The target was a Nudix hydrolase domain-containing protein from Verrucomicrobiota.

Target sequence: MALPSTSPPPNTPKRIRPVISCLLKHKDEILILKRSKLVGSFQGYWSCISGYMEKEEDPLETAYREVLEETRMPKEEISNHLLEGPFYSEAADVVFEAHWVLMETKIKRIVLDWEHEDCQWINSKKIPMEKVVPWLPTLIEYLLAKAEDI

Starting minibinder sequence: MSKKKKRIVNKIKNQYRNAEEGLEEAKEFYGEDSDVVKVAKKEKEQLEEIIKEIKEAESDEEAKEKLLDFGEKKSGVGPYLLLVYQ

Predicted structure:
């Protein structure tokens, strides 16, 4: 289970695309969300909240916006956060700059938008082994380990 | 409208009905001026717009491109980014 690079690759004429991934945590449980049939990739796979950073947003602003849009959880229900990264990975014509966010929530009420068709609060040691996006176990392990160091 | 465009529109219409119901629930629970209602309205509007764009597409290929763009543009690329791996 390898972490992504913390430095941009060489030959950086490729466009850098900033993104966030956000893991919600309530007590000893984390939220996983099942991608709907309308999303562009990994339809039907378990994942976490994610999205592109918009112009003039920092990663935390993006995370709050995506959480509100995808779960209807307002910022007032988030009691603490951890921001990690950036991490880099290279695709054909783009370098993704990923920011990983952990957010602790006061409540568990979730109302999904069209991007997801299901969600589940699970114990972090019971991550599903099938139809899970490949990065989810690494993201969970890393963020929860970092949260324990604080 | 072609069979393919009808299937695409019908798939989105289910989500549109869910968005309509969700918006009314959000107004009831959070109040009409809340940030929750604002994003619920935005979702409903986005689904209305993509339905309109697909109906107006001049070919099945154009309709498919619009749906693909919608799914990629709105859902973010987090999963796609991590597929390339780190």
């Amino acid at each position: 289970m390898a972490l992504p690079s913390t430095s941009p690759p060489p030959n950086t004429p490729k466009r850098i695309r900033p993104v966030i991934s956000c893991l919600l945590k309530h007590k000893d449980e984390i939220l996983i969300l099942k991608r709907s049939k309308l999303v562009g990739s990994f339809q039907g796979y378990w994942s976490c909240i994610s999205g592109y950073m918009e112009k003039e947003e920092d990663p935390l602003e993006t995370a709050y916006r995506e959480v509100l849009e995808e779960t209807r959880m307002p910022k007032e229900e988030i009691s603490n956060h951890l921001l990690e990264g950036p991490f880099y990975s290279e695709a054909a014509d783009v370098v993704f700059e990923a920011h990983w966010v952990l957010m602790e929530t006061k409540i568990k009420r979730i109302v999904l938008d069209w991007e997801h068709e299901d969600c589940q609060w699970i114990n972090s040691k019971k991550i599903p082994m099938e139809k899970v996006v490949p990065w989810l176990p690494t993201l969970i392990e890393y963020l929860l380990a970092k949260a324990e160091d604080i | 409208m072609s069979k393919k465009k009808k299937r695409i529109v019908n798939k989105i219409k289910n989500q549109y009905r869910n968005a309509e119901e969700g918006l009314e629930e959000a107004k009831e629970f959070y109040g009409e001026d809340s940030d929750v209602v604002k994003v619920a309205k935005k979702e409903k509007e986005q689904l209305e717009e993509i339905i309109k764009e697909i109906k107006e597409a001049e070919s099945d290929e154009e309709a498919k491109e619009k749906l693909l763009d919608f799914g990629e543009k709105k859902s973010g690329v987090g999963p796609y980014l991590l597929l390339v791996y780190q």

All structures, and all verdicts on whether a substitution strengthened, weakened or maintained binding, came from computation rather than measurement.

The first mutant combined P79A and L81I in helix 4 of the binder, where P79 lay against target W135 and L81 against target F96. It matched the starting design in silico and was not kept. The positions traded aromatic partners: A79 met F96, while I81 reached W135 and target F42. Binder Y80 gained a contact and V77 and L82 lost theirs, so the helix seemed to exchange one nonpolar fit for a comparable one.

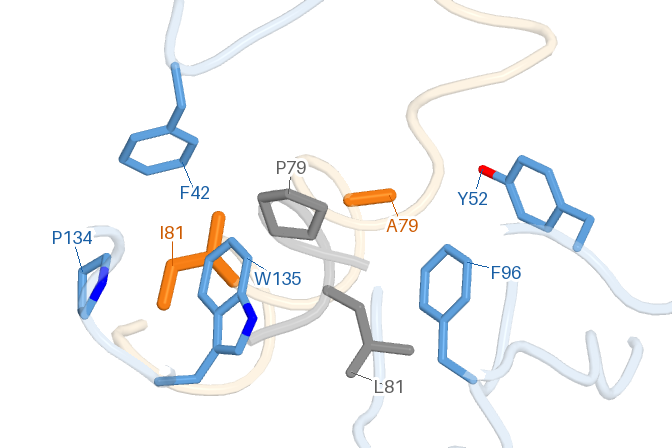
P79A and L81I near target F42, F96 and W135, with the old binder overlaid on the new pose, old side chains in gray, new ones in orange and target residues in blue. Here and below, any dashes link polar atoms that lie close in one sampled model; the text follows the consensus of the predictions, so the two can differ.

L81M and V84L again replaced the leucine touching target F96, along with a helix 4 valine that had no consistent partner. Predicted binding was essentially unchanged, and the starting sequence remained the working design. M81 only grazed target S89, and L84 found nothing to hold. Even the loss of the F96 contact carried no evident cost, suggesting that this helix had no single required fit.

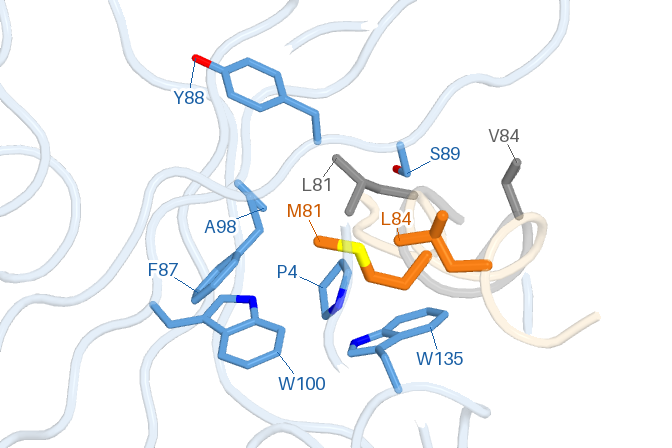
L81M and V84L near target S89, A98, W100 and W135, with the old binder overlaid on the new pose.

G71Q put a side chain on a helix 3 glycine that had only brushed target L38, V39, G40 and W114. This mutant outperformed the starting sequence in silico and became the working design. The binder settled into a different pose, with Q71 hydrogen bonding to the backbone of L38 and V39 and resting against V39 and G40. Loops often leave backbone groups exposed, and the glutamine amide probably helped by giving them a partner.

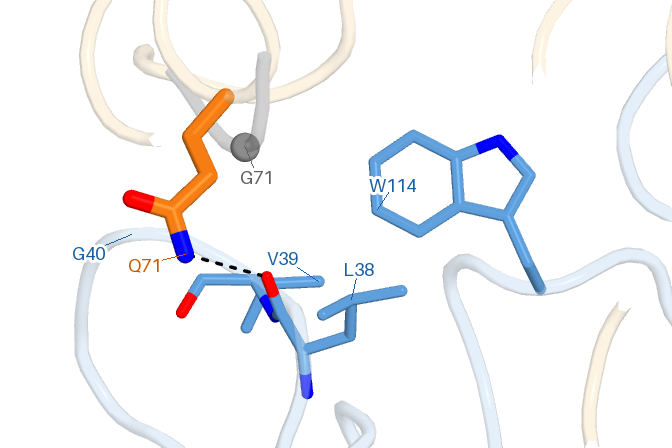
G71Q beside target L38, V39, G40 and W114.

V84Y placed a large aromatic residue in helix 4, where the valine still made no lasting contact. The mutant was on a par with the working design in silico and was set aside. Y84 also failed to engage the target, so its extra surface apparently had nothing to bury itself against.

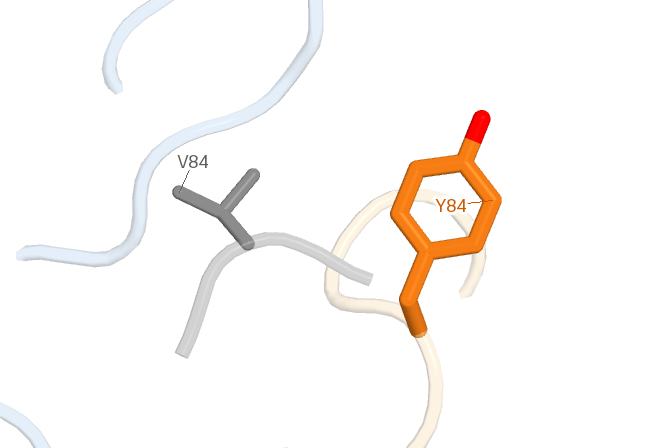
V84Y with the old binder overlaid on the new pose and no target residue close enough to draw.

Q15Y and E43Q were tested together. Q15, in helix 1, touched target L38 and W114. E43, in helix 2, formed a salt bridge with target R72, hydrogen bonded to the W114 backbone and lay against W114 and the like-charged D113. The pair underperformed the working design by a wide margin in silico and was dropped.

The binder changed position, and Y15 added target S36 to the old contacts. Q43 hydrogen bonded to R72 and the backbone of target E69, but lacked the salt bridge and the bond to W114. Binder K42 also lost its salt bridge to E69. Weaker charge pairing was a plausible cause, although the tyrosine could have contributed.

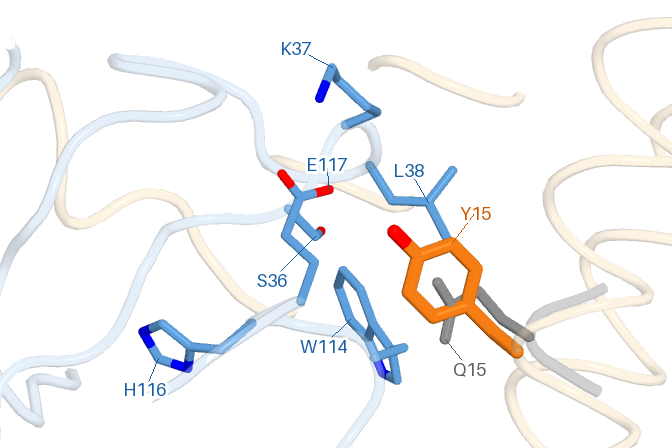
Q15Y near target S36, L38, W114 and H116.

G78A added a methyl group to a helix 4 glycine that skimmed target S41. Modelled binding held level, and the working design stayed as it was. A78 had no regular partner, and a new salt bridge between binder K74 and target E69 brought no detectable benefit. Alanine generally suits a helix better than glycine, but here it seemed merely tolerated.

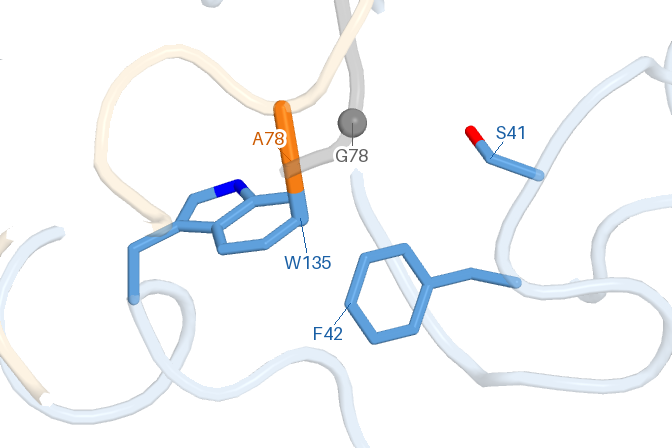
G78A near target S41, F42 and W135.

V84Y returned alongside Y85T, changing neighboring helix 4 residues that both lacked stable contact with the target. In silico, the mutant did about as well as the working design, which was retained. Neither replacement reached the target, consistent with this end of the binder contributing little in that pose.

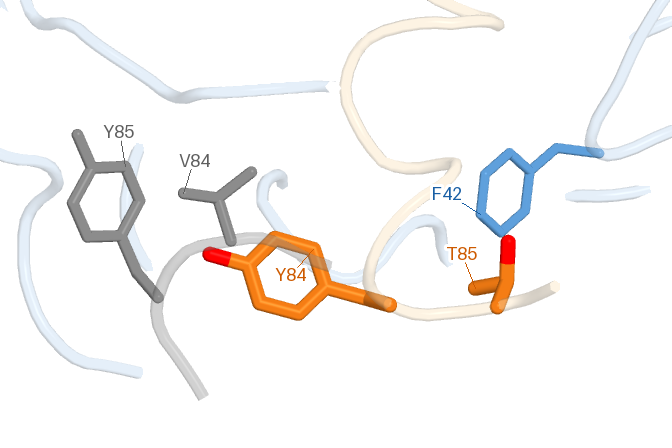
V84Y and Y85T with target F42, the old binder overlaid on the new pose.

L47F was paired with L81M. L47, in helix 2, leaned on target W114, while L81 in the working design touched target W135. The mutant underperformed in silico and was discarded. F47 still met W114, and M81 touched W135 and target V19, but binder Q71 no longer nestled against target V39 and G40. Since L81M had been tolerated in an earlier pair, crowding by the rigid phenylalanine was the likelier cause, though it was not tested alone.

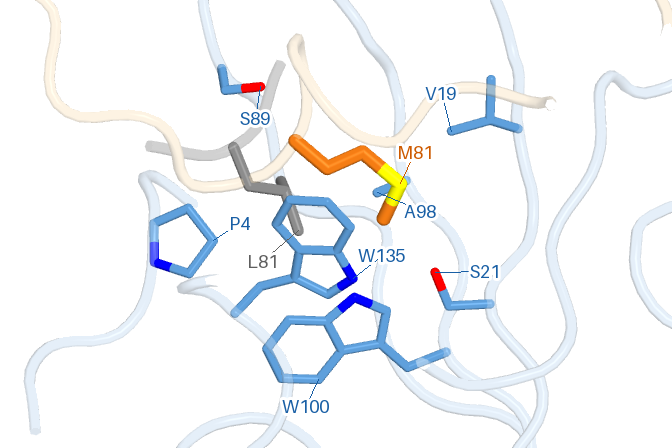
L81M near target V19, S21, W100 and W135.

Q71M replaced the glutamine that hydrogen bonded to the backbone of target L38 and V39 with a nonpolar residue of similar length. It underperformed the working design in silico, so glutamine stayed. In a rearranged pose, M71 lay along L38, V39 and G40 and made a main-chain hydrogen bond with G40, while binder I12 lost touch with L38. Methionine cannot reproduce the amide's hydrogen bonds, which suggested that this loop rewarded polar pairing more than simple space filling.

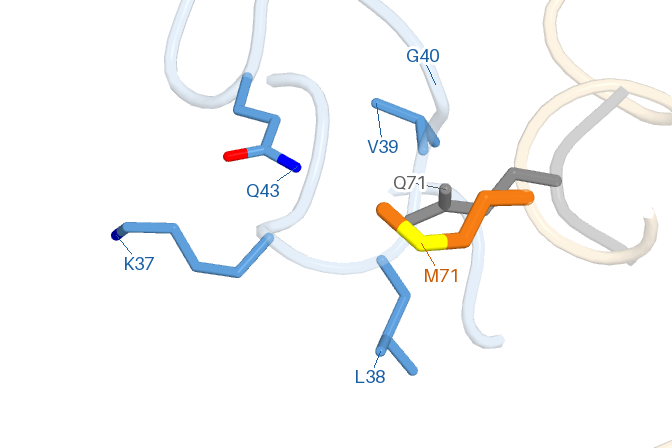
Q71M beside target L38, V39 and G40.

V77L enlarged a helix 4 residue that made only glancing contact with target S50. The computed result was a tie with the working design, and the substitution was not adopted. L77 reached target R35 and W135, but the new contacts did not explain why predicted binding stood still.

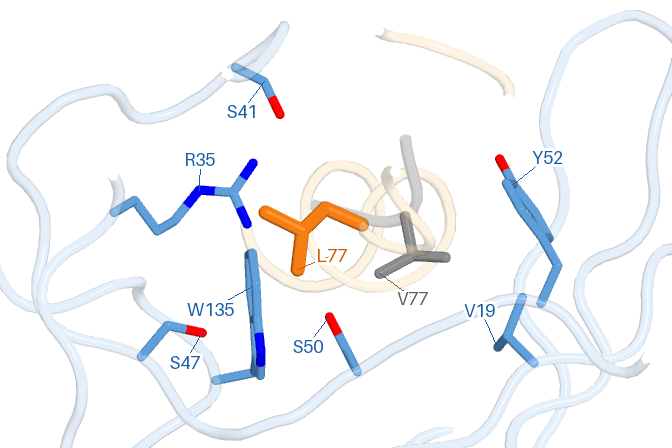
V77L among target R35, S50, Y52 and W135.

The next mutant carried V36P in helix 2 and F70W in helix 3. V36 had rested on target R72 and P74, and F70 on target W114. Together the substitutions outperformed the working design in silico, and both were carried forward.

P36 kept the valine's partners and added target L68, while W70 spanned target L38 and W114. Binder E25 and F29 now met target V111, and binder Y30 traded a hydrogen bond to target R109 for contact with R72. The salt bridge from binder K42 to target E69 disappeared. Broader nonpolar coverage, including that from the larger tryptophan ring, probably outweighed the lost polar bonds, but neither substitution could be credited alone.

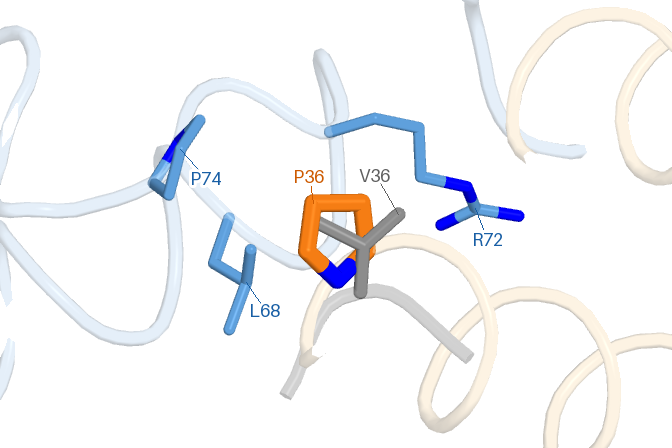
V36P against target L68, R72 and P74.

L47F was then combined with L67E. L47 still lay against target W114, and L67, in helix 3, was just within reach of target L38. This mutant heavily underperformed the new working design in silico and was rejected. F47 kept W114, E67 had no persistent partner, and binder I12 and W70 both lost L38. A bulkier ring and a charge introduced near this hydrophobic cluster could each have disturbed it.

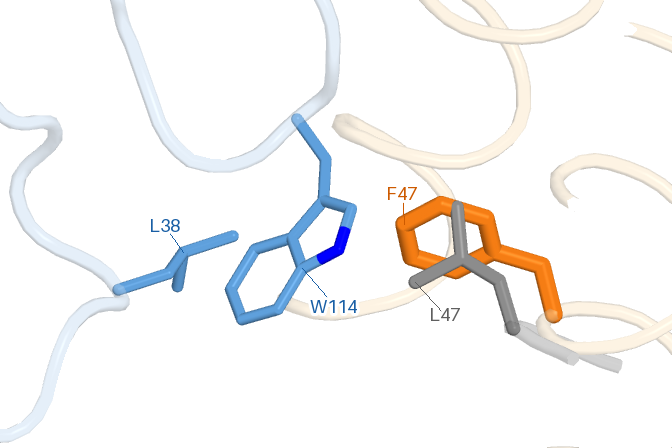
L47F near target L38 and W114.

E43Q on its own removed the charge from the glutamate that paired with target R72 and hydrogen bonded to the backbone of target W114. The mutant underperformed in silico, and E43 was retained. Q43 again hydrogen bonded to R72 and the target E69 backbone, with neither the salt bridge nor the W114 bond. Binder Y30 and V39 also came away from R72. The carboxylate's interactions appeared to be worth more than any relief from repulsion by target D113.

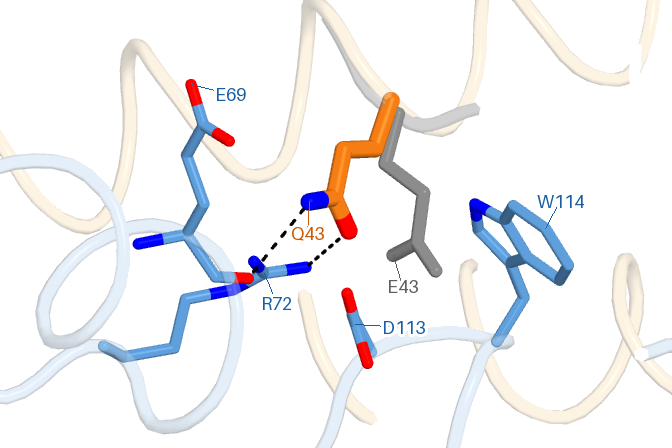
E43Q among target E69, R72, D113 and W114.

G22I and E25V made helix 1 more hydrophobic opposite target V111, which G22 approached only lightly and E25 already touched. In silico, the pair greatly underperformed the working design and went no further. Both new side chains contacted V111, but binder Y30 lost target R72 and I107, and binder I12 lost target L38. The bulk added at position 22 may have pushed the helix off its other partners, or the two beta-branched residues may have suited the helix poorly.

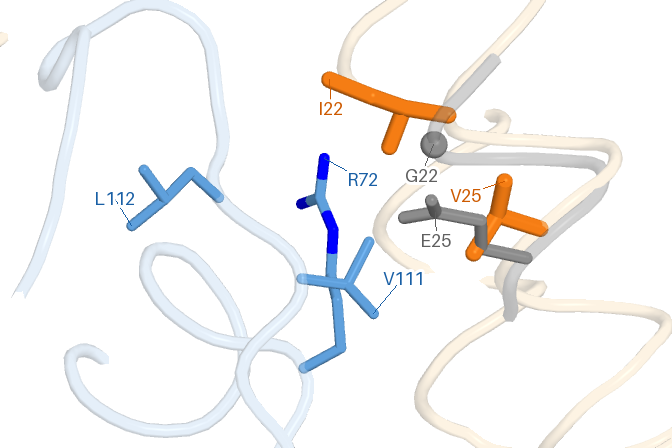
G22I and E25V near target R72, V111 and L112.

V39I lengthened a helix 2 valine seated against target L68 and R72. Small as the change was, the mutant underperformed in silico, leaving valine in place. I39 kept those partners and added target E69, while binder D35 lost L68. The site probably had little room to spare, so an extra carbon could have displaced a neighbor.

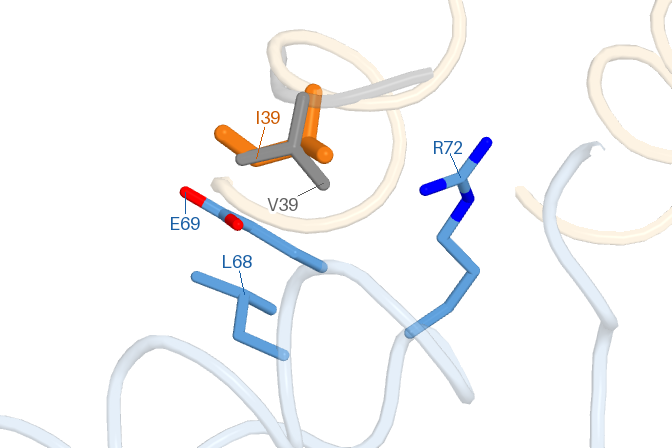
V39I against target L68, E69 and R72.

P36A replaced the helix 2 proline touching target L68, R72 and P74. The mutant kept pace with the working design in silico, and proline stayed. A36 retained only R72, so the proline's wider contacts seemed dispensable. That hinted that W70 had supplied much of the earlier gain, although removing the valine might also have helped.

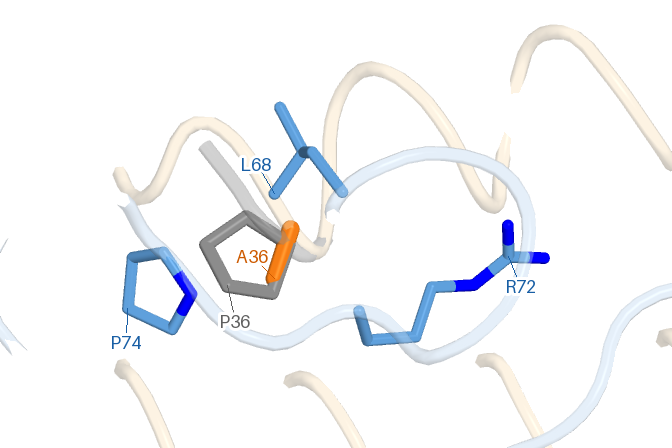
P36A near target L68, R72 and P74.

L47I changed the shape, but not the size, of the helix 2 residue resting on target W114. It underperformed the working design in silico and was not taken up. I47 scarcely reached W114, and binder I12 lost target L38. Branching closer to the backbone likely withdrew bulk from where it was needed. With the results of both L47F mutants, this pointed to a preference for leucine's particular shape.

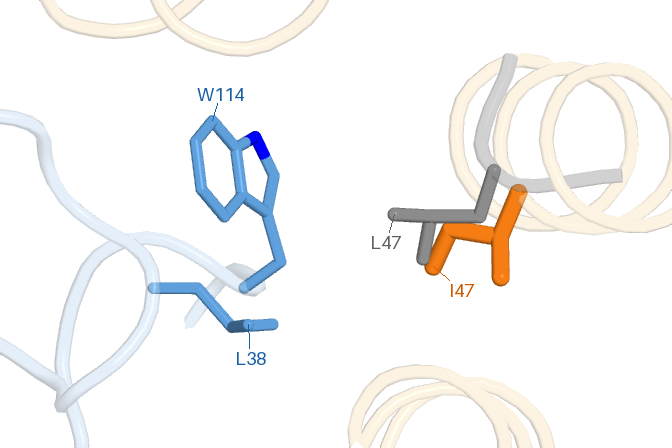
L47I near target L38 and W114.

E43L and L81I replaced the glutamate bridging to target R72 and a helix 4 leucine that now touched target F42 and V133. The mutant underperformed sharply in silico, and the working design stood. L43 made only fleeting contact with target E69, R72 and D113, while I81 kept F42 and exchanged V133 for target W135. Given the result for E43Q alone and the earlier tolerance of L81I in a pair, the likely culprit was a nonpolar residue facing a charged patch.

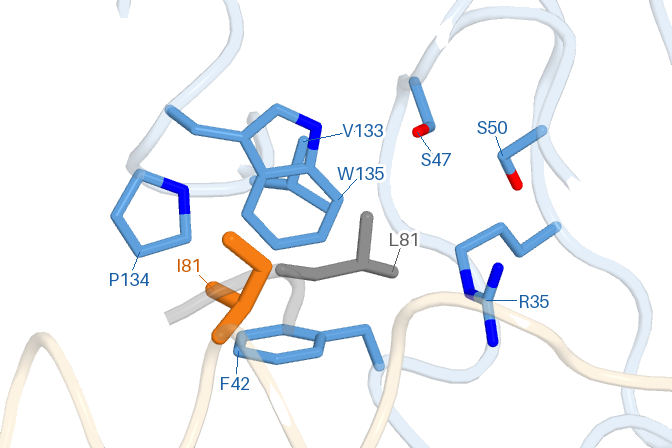
L81I near target F42, V133, P134 and W135.

The best design overall carried V36P, F70W and G71Q. It outperformed the starting design in silico, and its interface was predicted with confidence.

Final sequence: MSKKKKRIVNKIKNQYRNAEEGLEEAKEFYGEDSDPVKVAKKEKEQLEEIIKEIKEAESDEEAKEKLLDWQEKKSGVGPYLLLVYQ

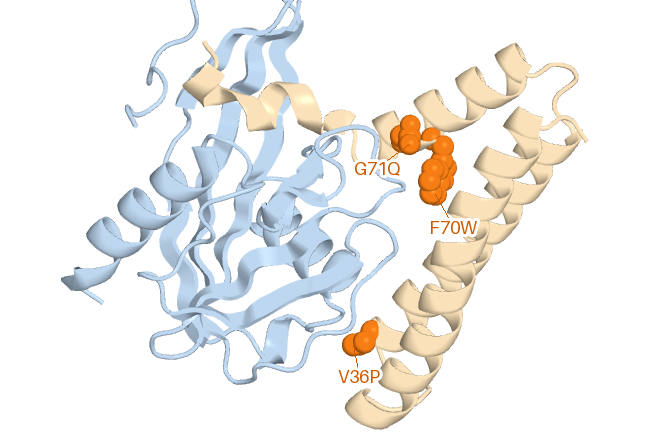
The final complex, with the target in pale blue, the binder in pale orange and side chains that differ from the start as orange spheres.

The predictions favored a binder that enclosed target L38 and W114 with closely fitted side chains. Binder K11, I12, Q15, L47, W70 and K74 formed that region, with leucine preferred at 47 and tryptophan a probable asset at 70. Polar partners mattered in specific places: glutamine at binder position 71 for the backbone around target L38, and glutamate at 43 for target R72 and the W114 backbone. Near target L68 and R72, compact residues were favored, namely valine at binder position 39 and proline or alanine at 36.

Binder helix 4 covered the target's aromatic surface at F42, Y52, F96 and W135, with binder Y80 hydrogen bonding to target S21 and W100 in the final model. Its contacts varied between models, and substitutions confined to it left predicted binding about the same. The computed results argued against neutralizing position 43, enlarging 39, reshaping 47 or removing the amide at 71. Less certainly, because these were tested only in pairs, they also disfavored tyrosine at 15, a charge at 67 and branched hydrophobic residues at 22 and 25.